# Design review: a nanobody against ribosomal protein bS6

The target is small ribosomal subunit protein bS6 from Actinomycetota.

Target sequence: MMIGYEILLMLDPELPDDRQEEIVARVREGIEGSGGSWGAHDVWGRRRLAYEIDHKAEGVYHLLTFDAEPEALAEVSRVLKITDGVMRHLAVKRTEATGPARPLETRVEHRQDSEDQATPVG

Starting nanobody, numbered sequentially along the chain: EVQLVESGGGLVQPGGSLRLSCAASDYLSNFIAMGWYRQAPGKGREFVAAIFIFGNIEYADSVKGRFTISRDNSKNTVYLQMNSLRAEDTAVYYCAARRLGSGGRDYWGQGTQVTVSS

Predicted complex (target, then binder):
């Protein structure tokens, strides 16, 4: 049964962009390889490219949205826990359909500037 | 439905201070991020500061060292302490938030006016 999920990743800010993309690509491959469908990938703090990136940030946030079976989510979460550069992640069930283009991002073209908790069921 | 209500705006002299509050209708732990944006007349809305679910904080360069964002989880409220205010800080300040589990849906407050004038 396919369920809508989100994963919020906090990646080491020292990771090169291509390593961050590789980590996300592995998540996508795991989801799609298990019969799921990829939704969206949203990067906080990098979408605007207008804010200063000088090691003041404690992490780079990635929001990953997808539909998958619970078992695929569990495997992806397991892999993320042992992936170098993943400082934290949080997986949650999505309670709403993906909305229109993110109004905040569209209306603020500069900066935007993103637990280690049990997966909540919303 | 998430509601965000700002307060604390007003008229202040250059060099003065104000504290803005943003009360949320939901637990702060349900938000990926909460923060502040501002819009001066005739200008685009610009980022000011944000606090993220895991505790990291970001500031716009123009406010670093003068503004401090904080939160009180027991009151579901985020604050912006604004010190050493300047004329260019004059704007409507908006609270904004992104909620976990809603596909990155954004919520906005109504805005509160801050005017820095001699």
């Amino acid at each position: 049964m396919m369920i809508g999920y989100e994963i919020l990743l906090m990646l080491d800010p020292e990771l090169p962009d291509d390593r961050q993309e590789e980590i996300v690509a592995r998540v996508r491959e795991g989801i799609e390889g298990s019969g799921g469908s990829w939704g969206a990938h949203d990067v906080w703090g990098r979408r605007r490219l207008a804010y200063e990136i000088d090691h003041k940030a404690e992490g780079v946030y990635h929001l990953l949205t997808f539909d998958a079976e619970p078992e695929a989510l569990a495997e992806v979460s397991r892999v993320l826990k042992i992936t170098d550069g993943v400082m934290r992640h949080l997986a949650v069930k999505r309670t709403e359909a993906t909305g229109p283009a993110r109004p905040l991002e569209t209306r603020v073209e500069h900066r935007q500037d993103s637990e280690d908790q049990a997966t909540p069921v919303g | 439905e998430v509601q965000l209500v700002e307060s604390g705006g007003g008229l202040v002299q250059p060099g003065g201070s104000l504290r803005l509050s943003c009360a949320a209708s939901d637990y702060l732990s349900n938000f990926i991020a909460m923060g502040w944006y501002r819009q001066a007349p005739g200008k685009g809305r610009e980022f000011v500061a944000a606090i993220f679910i895991f505790g990291n904080i970001e500031y716009a360069d123009s406010v670093k060292g003068r503004f401090t964002i904080s939160r009180d989880n027991s009151k579901n409220t985020v604050y912006l302490q604004m010190n050493s205010l300047r004329a260019e800080d004059t704007a409507v300040y908006y609270c904004a938030a992104r909620r976990l589990g809603s596909g990155g849906r954004d919520y906005w407050g109504q805005g509160t006016q801050v005017t820095v004038s001699s």

All structures and binding effects described here are computed, and none is measured.

## 1. G103->P

Binder G103, in CDR3, hydrogen-bonds through its backbone to target E6. With proline there, predicted binding is weaker. The variant has no reliably modelled pose. Proline lacks a backbone NH and restricts the turn, so it probably cannot maintain the bond to the E6 carboxylate.

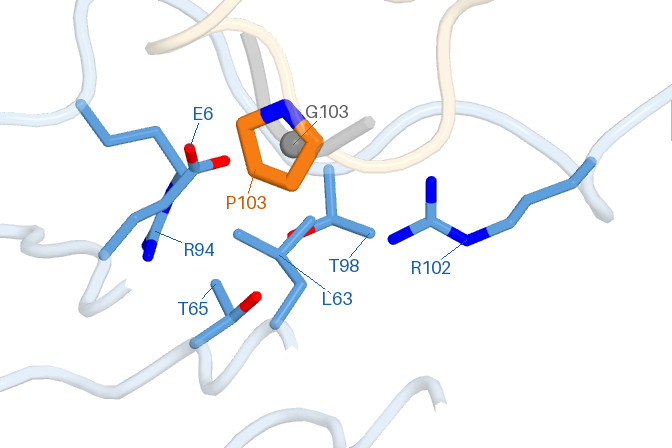
G103->P on the parent's pose near target E6, L63 and T65, with the old side chain gray, the new one orange and target residues blue. Only one of the repeated predictions is pictured each time, with dashes for its possible hydrogen bonds; the text goes by what most predictions agree on, which may be fewer bonds.

## 2. I32->V/N56->S/Y59->I

Binder I32, in CDR1, rests against target L8, W44 and L63. In CDR2, N56 contacts target E58 and hydrogen-bonds to target Y61, while Y59 has no consistent partner.

The combination is predicted to destabilize the complex, and its placement is uncertain. Valine may fill the hydrophobic patch less fully than isoleucine, but the three effects cannot be separated.

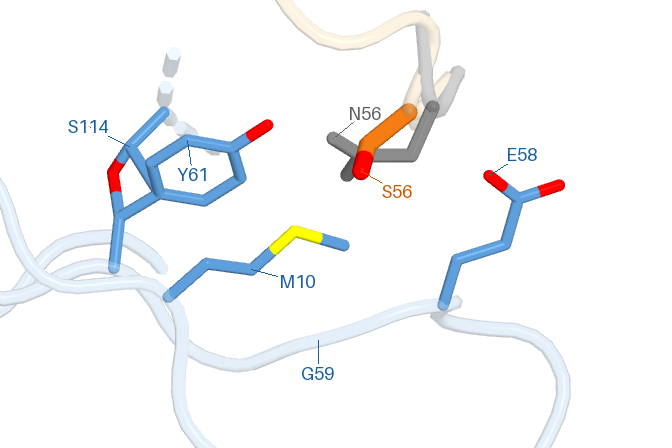
N56->S on the parent's pose, with target M10, E58 and Y61.

## 3. G101->Y

The backbone of binder G101, in CDR3, hydrogen-bonds to target E6 and to the backbone of target T95. The tyrosine variant is expected to be a weaker binder. No dependable pose emerges, though a plausible explanation is that the large, rigid ring is hard to accommodate where the loop lies so close to the target.

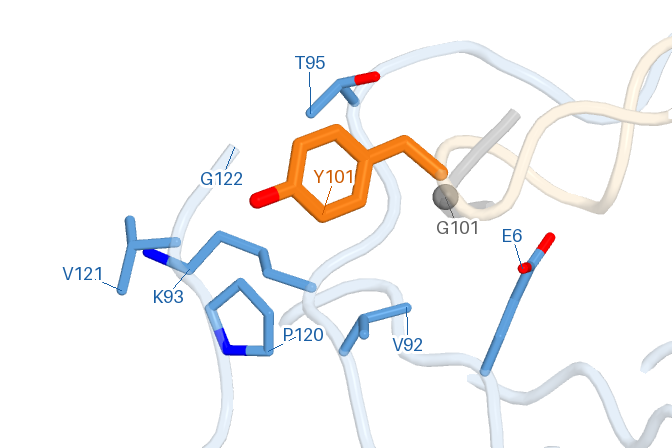
G101->Y on the parent's pose, with target E6, V92 and T95.

## 4. S29->G/R99->N/L100->V

Binder S29 in CDR1 and R99 in CDR3 make no lasting contact, and neighbouring L100 only grazes target E6 and L90. Predicted binding is much weaker, with no clear docking arrangement. Such sparse contacts do not explain the loss, which may instead reflect altered loop shapes.

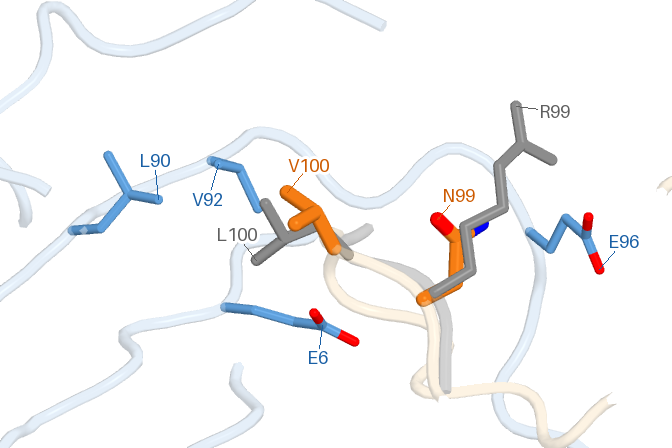
L100->V and R99->N on the parent's pose, with target E6, L90 and V92.

## 5. F54->W/G101->S/G103->R

Binder F54, in CDR2, sits among target L8, M10, Y61, R88 and L90. G101 and G103 supply CDR3's backbone hydrogen bonds to target E6, and G101 also bonds to T95.

Together the changes are predicted to destabilize the complex greatly, and the model cannot place the binder with confidence. Replacing both glycines may distort the turn that faces E6. The tryptophan's own effect cannot be read from this trial.

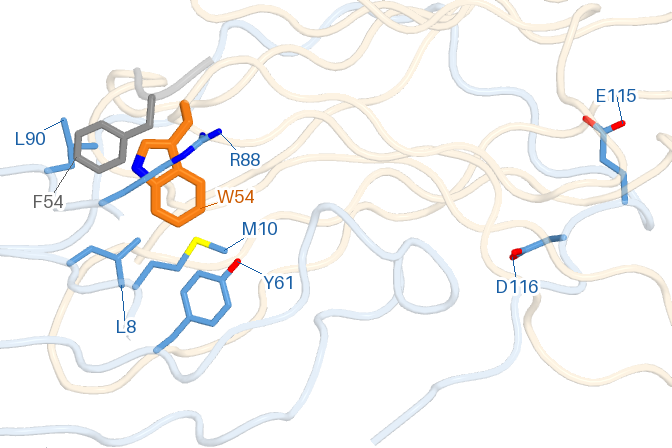
F54->W with target L8, M10, Y61, R88 and L90.

## 6. G101->L

This change puts an aliphatic side chain on binder G101, whose backbone bonds to target E6 and T95. Predicted binding is about the same, so the parent stays.

In a shifted pose, L101 keeps the E6 bond, loses those to T95, and lies against target E6, V92, R94 and L104. Binder N30 and L100 also reach target L104, and binder Y27 meets target P103. The new packing probably offsets the lost hydrogen bonds. Glycine is therefore not obligatory here, although leucine fares better than tyrosine.

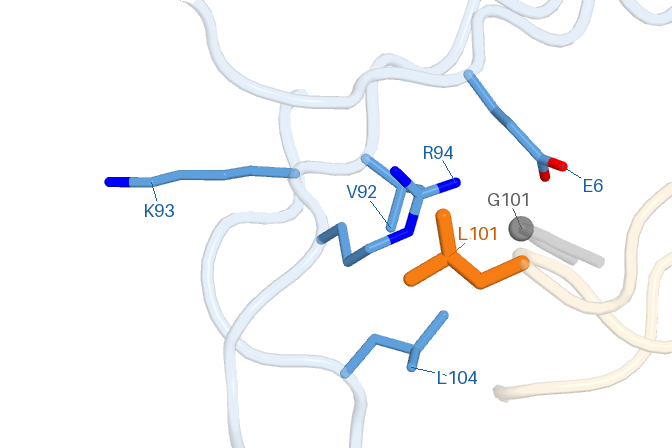
G101->L in the variant's pose, with target E6, V92, R94 and L104.

## 7. G55->M/R98->G/R105->L

Binder R98, in CDR3, forms a salt bridge with target D42 and leans on target W44. G55 in CDR2 brushes target E58, and R105 in CDR3 has no regular contact.

This variant is expected to be a much weaker binder, and its pose is unresolved. Glycine can make neither of R98's side-chain interactions, which is a likely cost, but the other two changes may contribute.

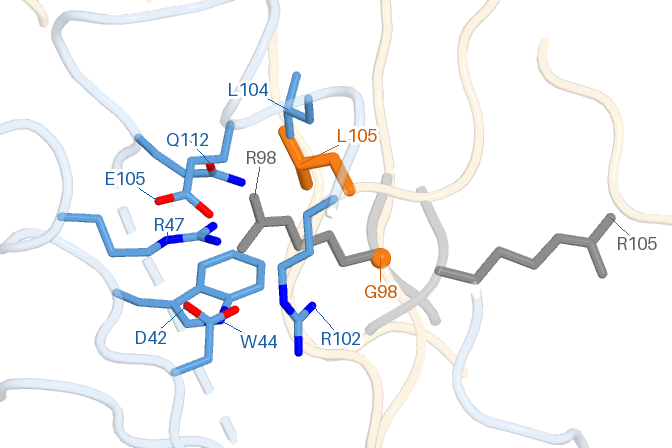
R98->G and R105->L on the parent's pose, with target D42, W44 and R47.

## 8. N56->D/Y59->G/G101->Y

Binder N56 touches target E58 and hydrogen-bonds to Y61, binder Y59 has no stable contact, and binder G101 bonds to target E6 and T95. Predicted binding is far weaker, without a trustworthy pose. G101->Y is already unfavorable alone, so the larger loss suggests an added cost from CDR2, perhaps because glycine loosens the strand at position 59.

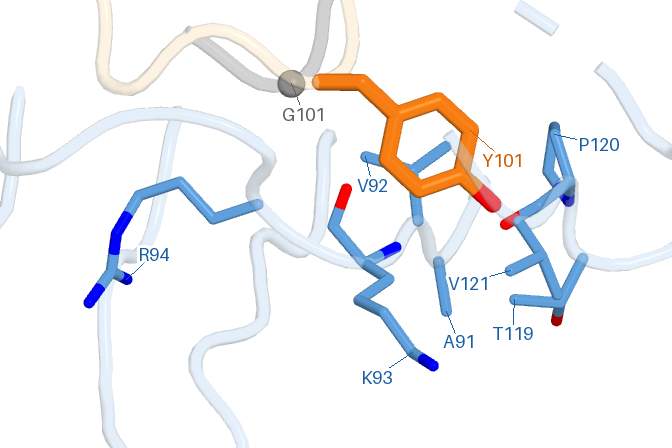
G101->Y on the parent's pose, with target V92, K93 and R94.

## 9. F54->I/L100->R/G101->K

Binder F54 covers the target patch around L8, M10, Y61 and L90. L100 lightly touches target E6 and L90, and G101 makes its backbone bonds to E6 and T95.

The set is predicted to destabilize the complex severely. No convincing pose is found. Isoleucine offers less surface than the aromatic ring, and two new positive charges may sit poorly near the target's basic K93 and R94, but neither idea is tested alone.

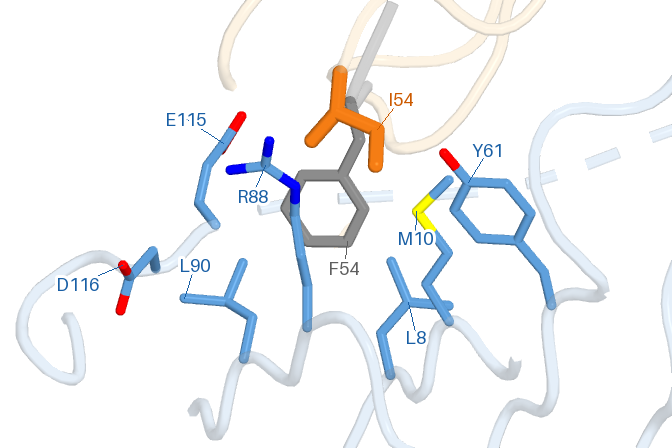
F54->I on the parent's pose, with target L8, M10, Y61 and L90.

## 10. N56->D/E58->D/R99->L

Binder N56 contacts target E58 and Y61, the binder's own E58 grazes target A57, and binder R99 has no steady partner. Predicted binding is essentially unchanged, and the parent is kept.

The pose moves, with binder D56 still hydrogen-bonded to target Y61 and touching target E58. Binder D58 now meets target K56, while L99 remains unengaged. Aspartate can accept a hydrogen bond much as asparagine does, which probably makes it tolerable at 56.

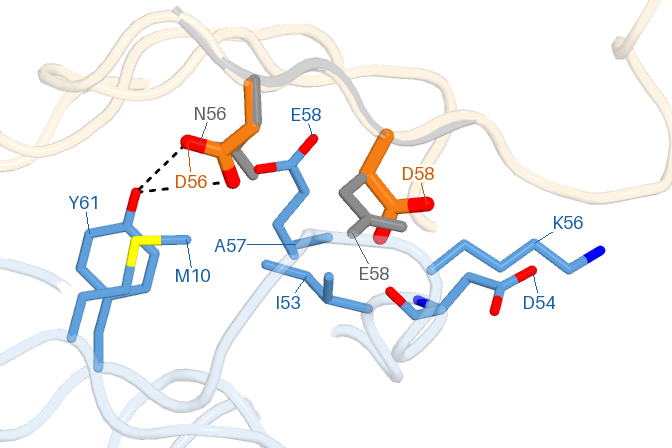
E58->D and N56->D in the variant's pose, with target K56, A57, E58 and Y61.

## 11. Y59->K/R98->K/S102->P

Binder R98 engages target D42 and W44, S102 in CDR3 just reaches target E6, and Y59 makes no persistent contact. The result is expected to be a far weaker binder, with no well-defined pose. Lysine keeps the charge but lacks arginine's flat guanidinium group, which suits a tryptophan face. Proline between the two glycines could equally be responsible, by bending the turn away from E6.

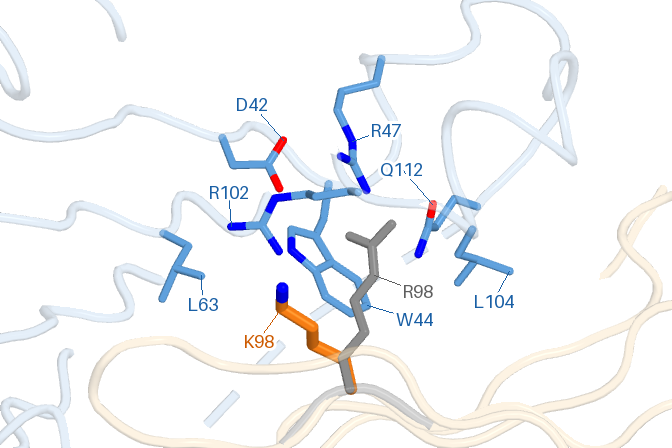
R98->K on the parent's pose, with target D42, W44 and L63.

## 12. F54->W/Y59->R/G104->S

Binder F54 contacts target L8, M10, Y61, R88 and L90. Y59 has no consistent partner, and G104, in CDR3, skims target E6 and L63. Predicted binding is much stronger, and this variant becomes the parent.

As the pose adjusts, W54 retains all of phenylalanine's partners, adds target H89 and makes a backbone hydrogen bond to target Y61. S104 hydrogen-bonds to target D42, R59 lightly touches target I53 and D54, and binder I32 leaves target W44.

The larger indole plausibly covers this mostly hydrophobic patch more fully, although credit belongs to the three changes together. Since F54->W also appears in trial 5, that loss likely arises from the accompanying glycine replacements.

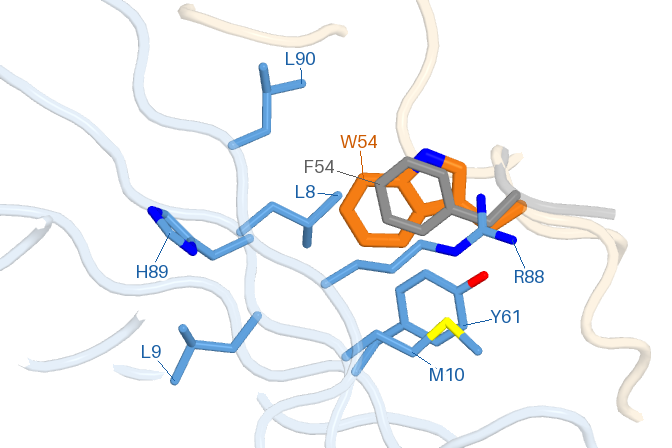
F54->W with target L8, M10, Y61, R88, H89 and L90.

## 13. G55->V

Binder G55, next to W54, makes only glancing contact with target E58 and Y61. Valine is predicted to destabilize the complex, so glycine stays.

V55 finds no steady partner and the binder shifts. F52 leaves target W44, W54 loses its backbone bond to target Y61, and N56 stops packing against Y61. New contacts from binder I32 to W44 and from the binder I53 backbone to Y61 apparently do not compensate. Glycine probably permits a CDR2 turn that a branched residue strains.

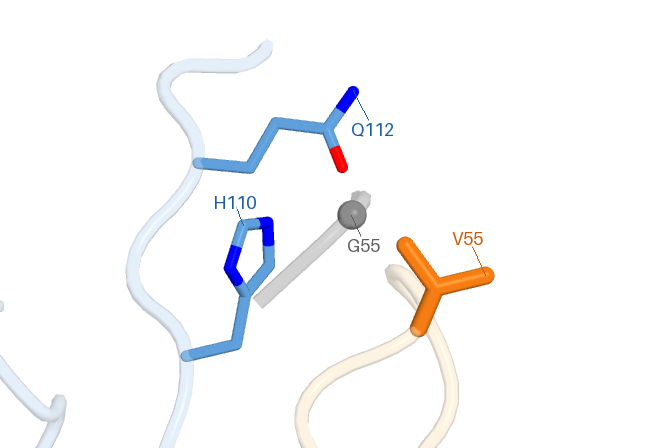
G55->V with target H110 and Q112.

## 14. F52->V

Binder F52, in CDR2, lies against both target W44 and Y61. With valine, predicted binding is much weaker.

V52 reaches only Y61, the pose moves, and binder W54 loses its backbone bond to Y61. Binder Y27 picks up target R102 and P103, and binder N30 bonds to the R102 backbone. The likely problem is that valine is too short to span two aromatic side chains as the phenyl ring does.

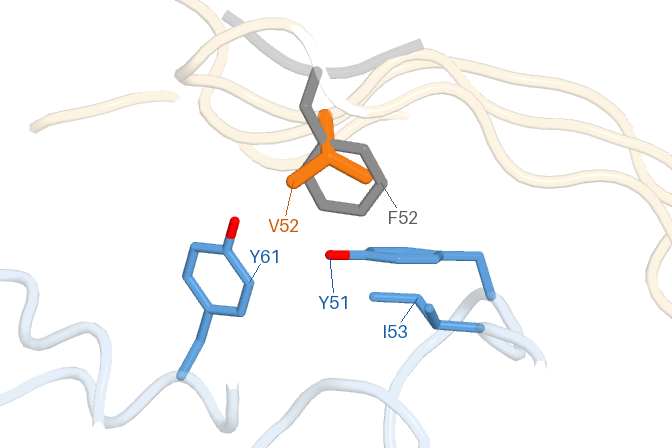
F52->V in the variant's pose, with target Y51, I53 and Y61.

## 15. E58->Y

In the current parent, binder E58 in CDR2 hydrogen-bonds to the backbone of target G45. The change is predicted to stabilize the complex and is carried forward.

In the shifted pose, Y58 rests on target G45 and hydrogen-bonds to the backbone of target G59. Glycines leave the main chain exposed, which probably suits a flat ring with a hydroxyl at its tip. Removing a negative charge near the target's acidic loop residues may also help.

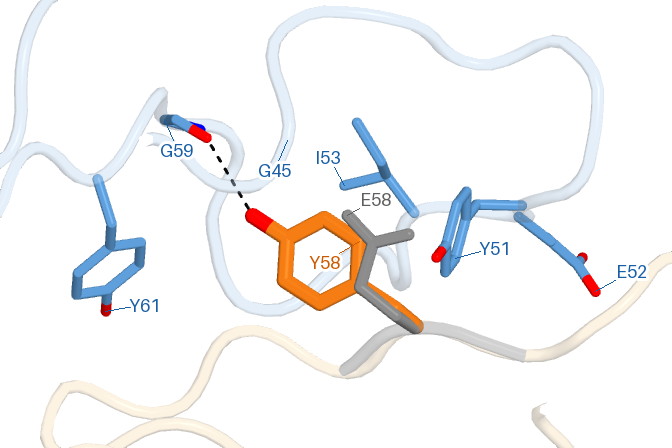
E58->Y in the variant's pose, with target G45, G59 and Y61.

## 16. N56->S/Y58->E/S104->G

Binder N56 packs against and hydrogen-bonds to target Y61, and Y58 engages target G45 and G59. S104 now only brushes target A40 and D42. The variant is expected to be a weaker binder, so the parent stands.

The pose shifts, yet S56 preserves both interactions with Y61. Binder E58 has only slight contact with G45 and no bond to G59, while G104 grazes target E6 and R102. Losing the tyrosine is the likeliest cause, given its benefit alone in trial 15.

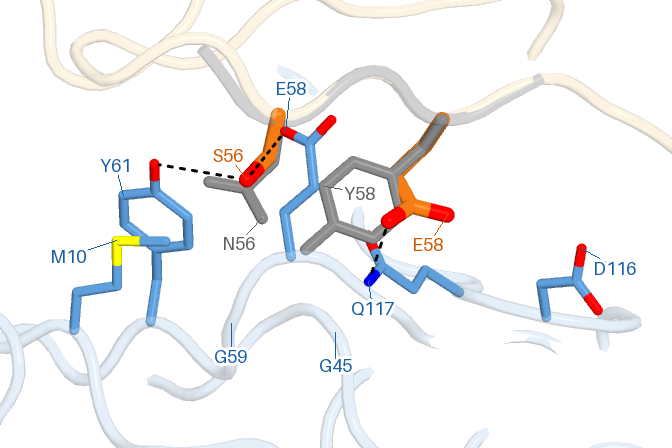
N56->S and Y58->E in the variant's pose, with target G45, G59 and Y61.

## 17. S102->T/S104->G/D106->L

All three positions lie in CDR3. Binder S102 lightly touches target E6 and T95, S104 skims target A40 and D42, and D106 has no lasting contact. Predicted binding is stronger, and the variant becomes the parent.

T102 keeps the same faint contacts, G104 grazes target E6 and L63, and L106 remains unengaged. The pose shifts and binder R98 loses its salt bridge to target D42. These contacts do not explain the gain, which may come from loop shape or from removing a negative charge. The result does suggest that S104 and the salt bridge are both dispensable.

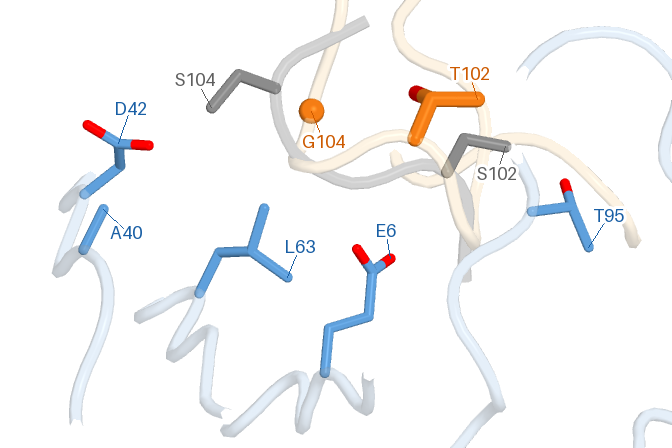
S104->G and S102->T with target E6, D42, L63 and T95.

## The resulting design

The best design comes from trial 17 and carries F54->W/E58->Y/Y59->R/S102->T/D106->L relative to the start. Its predicted binding is much stronger than the starting nanobody's, and its interface is modelled with confidence.

Final sequence: EVQLVESGGGLVQPGGSLRLSCAASDYLSNFIAMGWYRQAPGKGREFVAAIFIWGNIYRADSVKGRFTISRDNSKNTVYLQMNSLRAEDTAVYYCAARRLGTGGRLYWGQGTQVTVSS

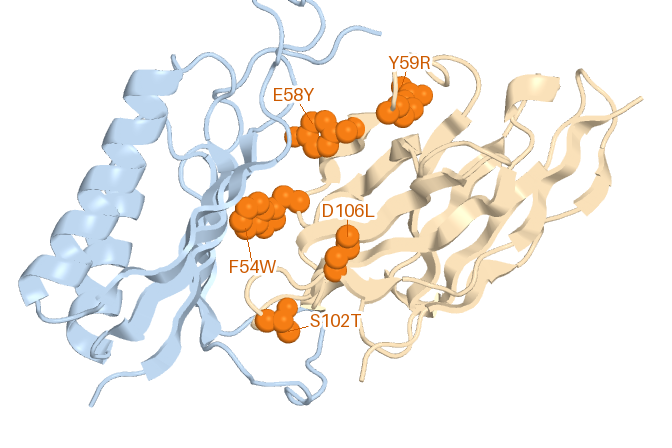
The whole final complex, with the target pale blue, the binder pale orange and side chains that differ from the start as orange spheres.

## What this target wants

The predictions favor aromatic coverage of the target's strands by CDR2. Binder W54 covers target L8, M10, Y61, R88, H89 and L90, and in the final model also hydrogen-bonds to target E109. Binder F52 bridges target W44 and Y61, and binder Y58 lies on target G45 while bonding to G59. Position 56 suits a small polar group that can hydrogen-bond to target Y61, a bond that asparagine, aspartate and serine can each make.

Around this core, binder I32 supplies aliphatic contact with target L8 and L63, L100 meets target L90, and R98 rests on target W44. Both variants that replace R98 have much weaker predicted binding, though each carries other changes. CDR3 works largely through its backbone, with G101 and G103 bonding to target E6 and G101 also to T95.

The predictions argue against shrinking binder F52 to valine, putting valine at 55 or returning to glutamate at 58. They also disfavor proline at 103 and tyrosine at 101, where leucine is tolerated. Residues with little direct contact deserve care too, since they may hold the loops in the shapes this surface requires.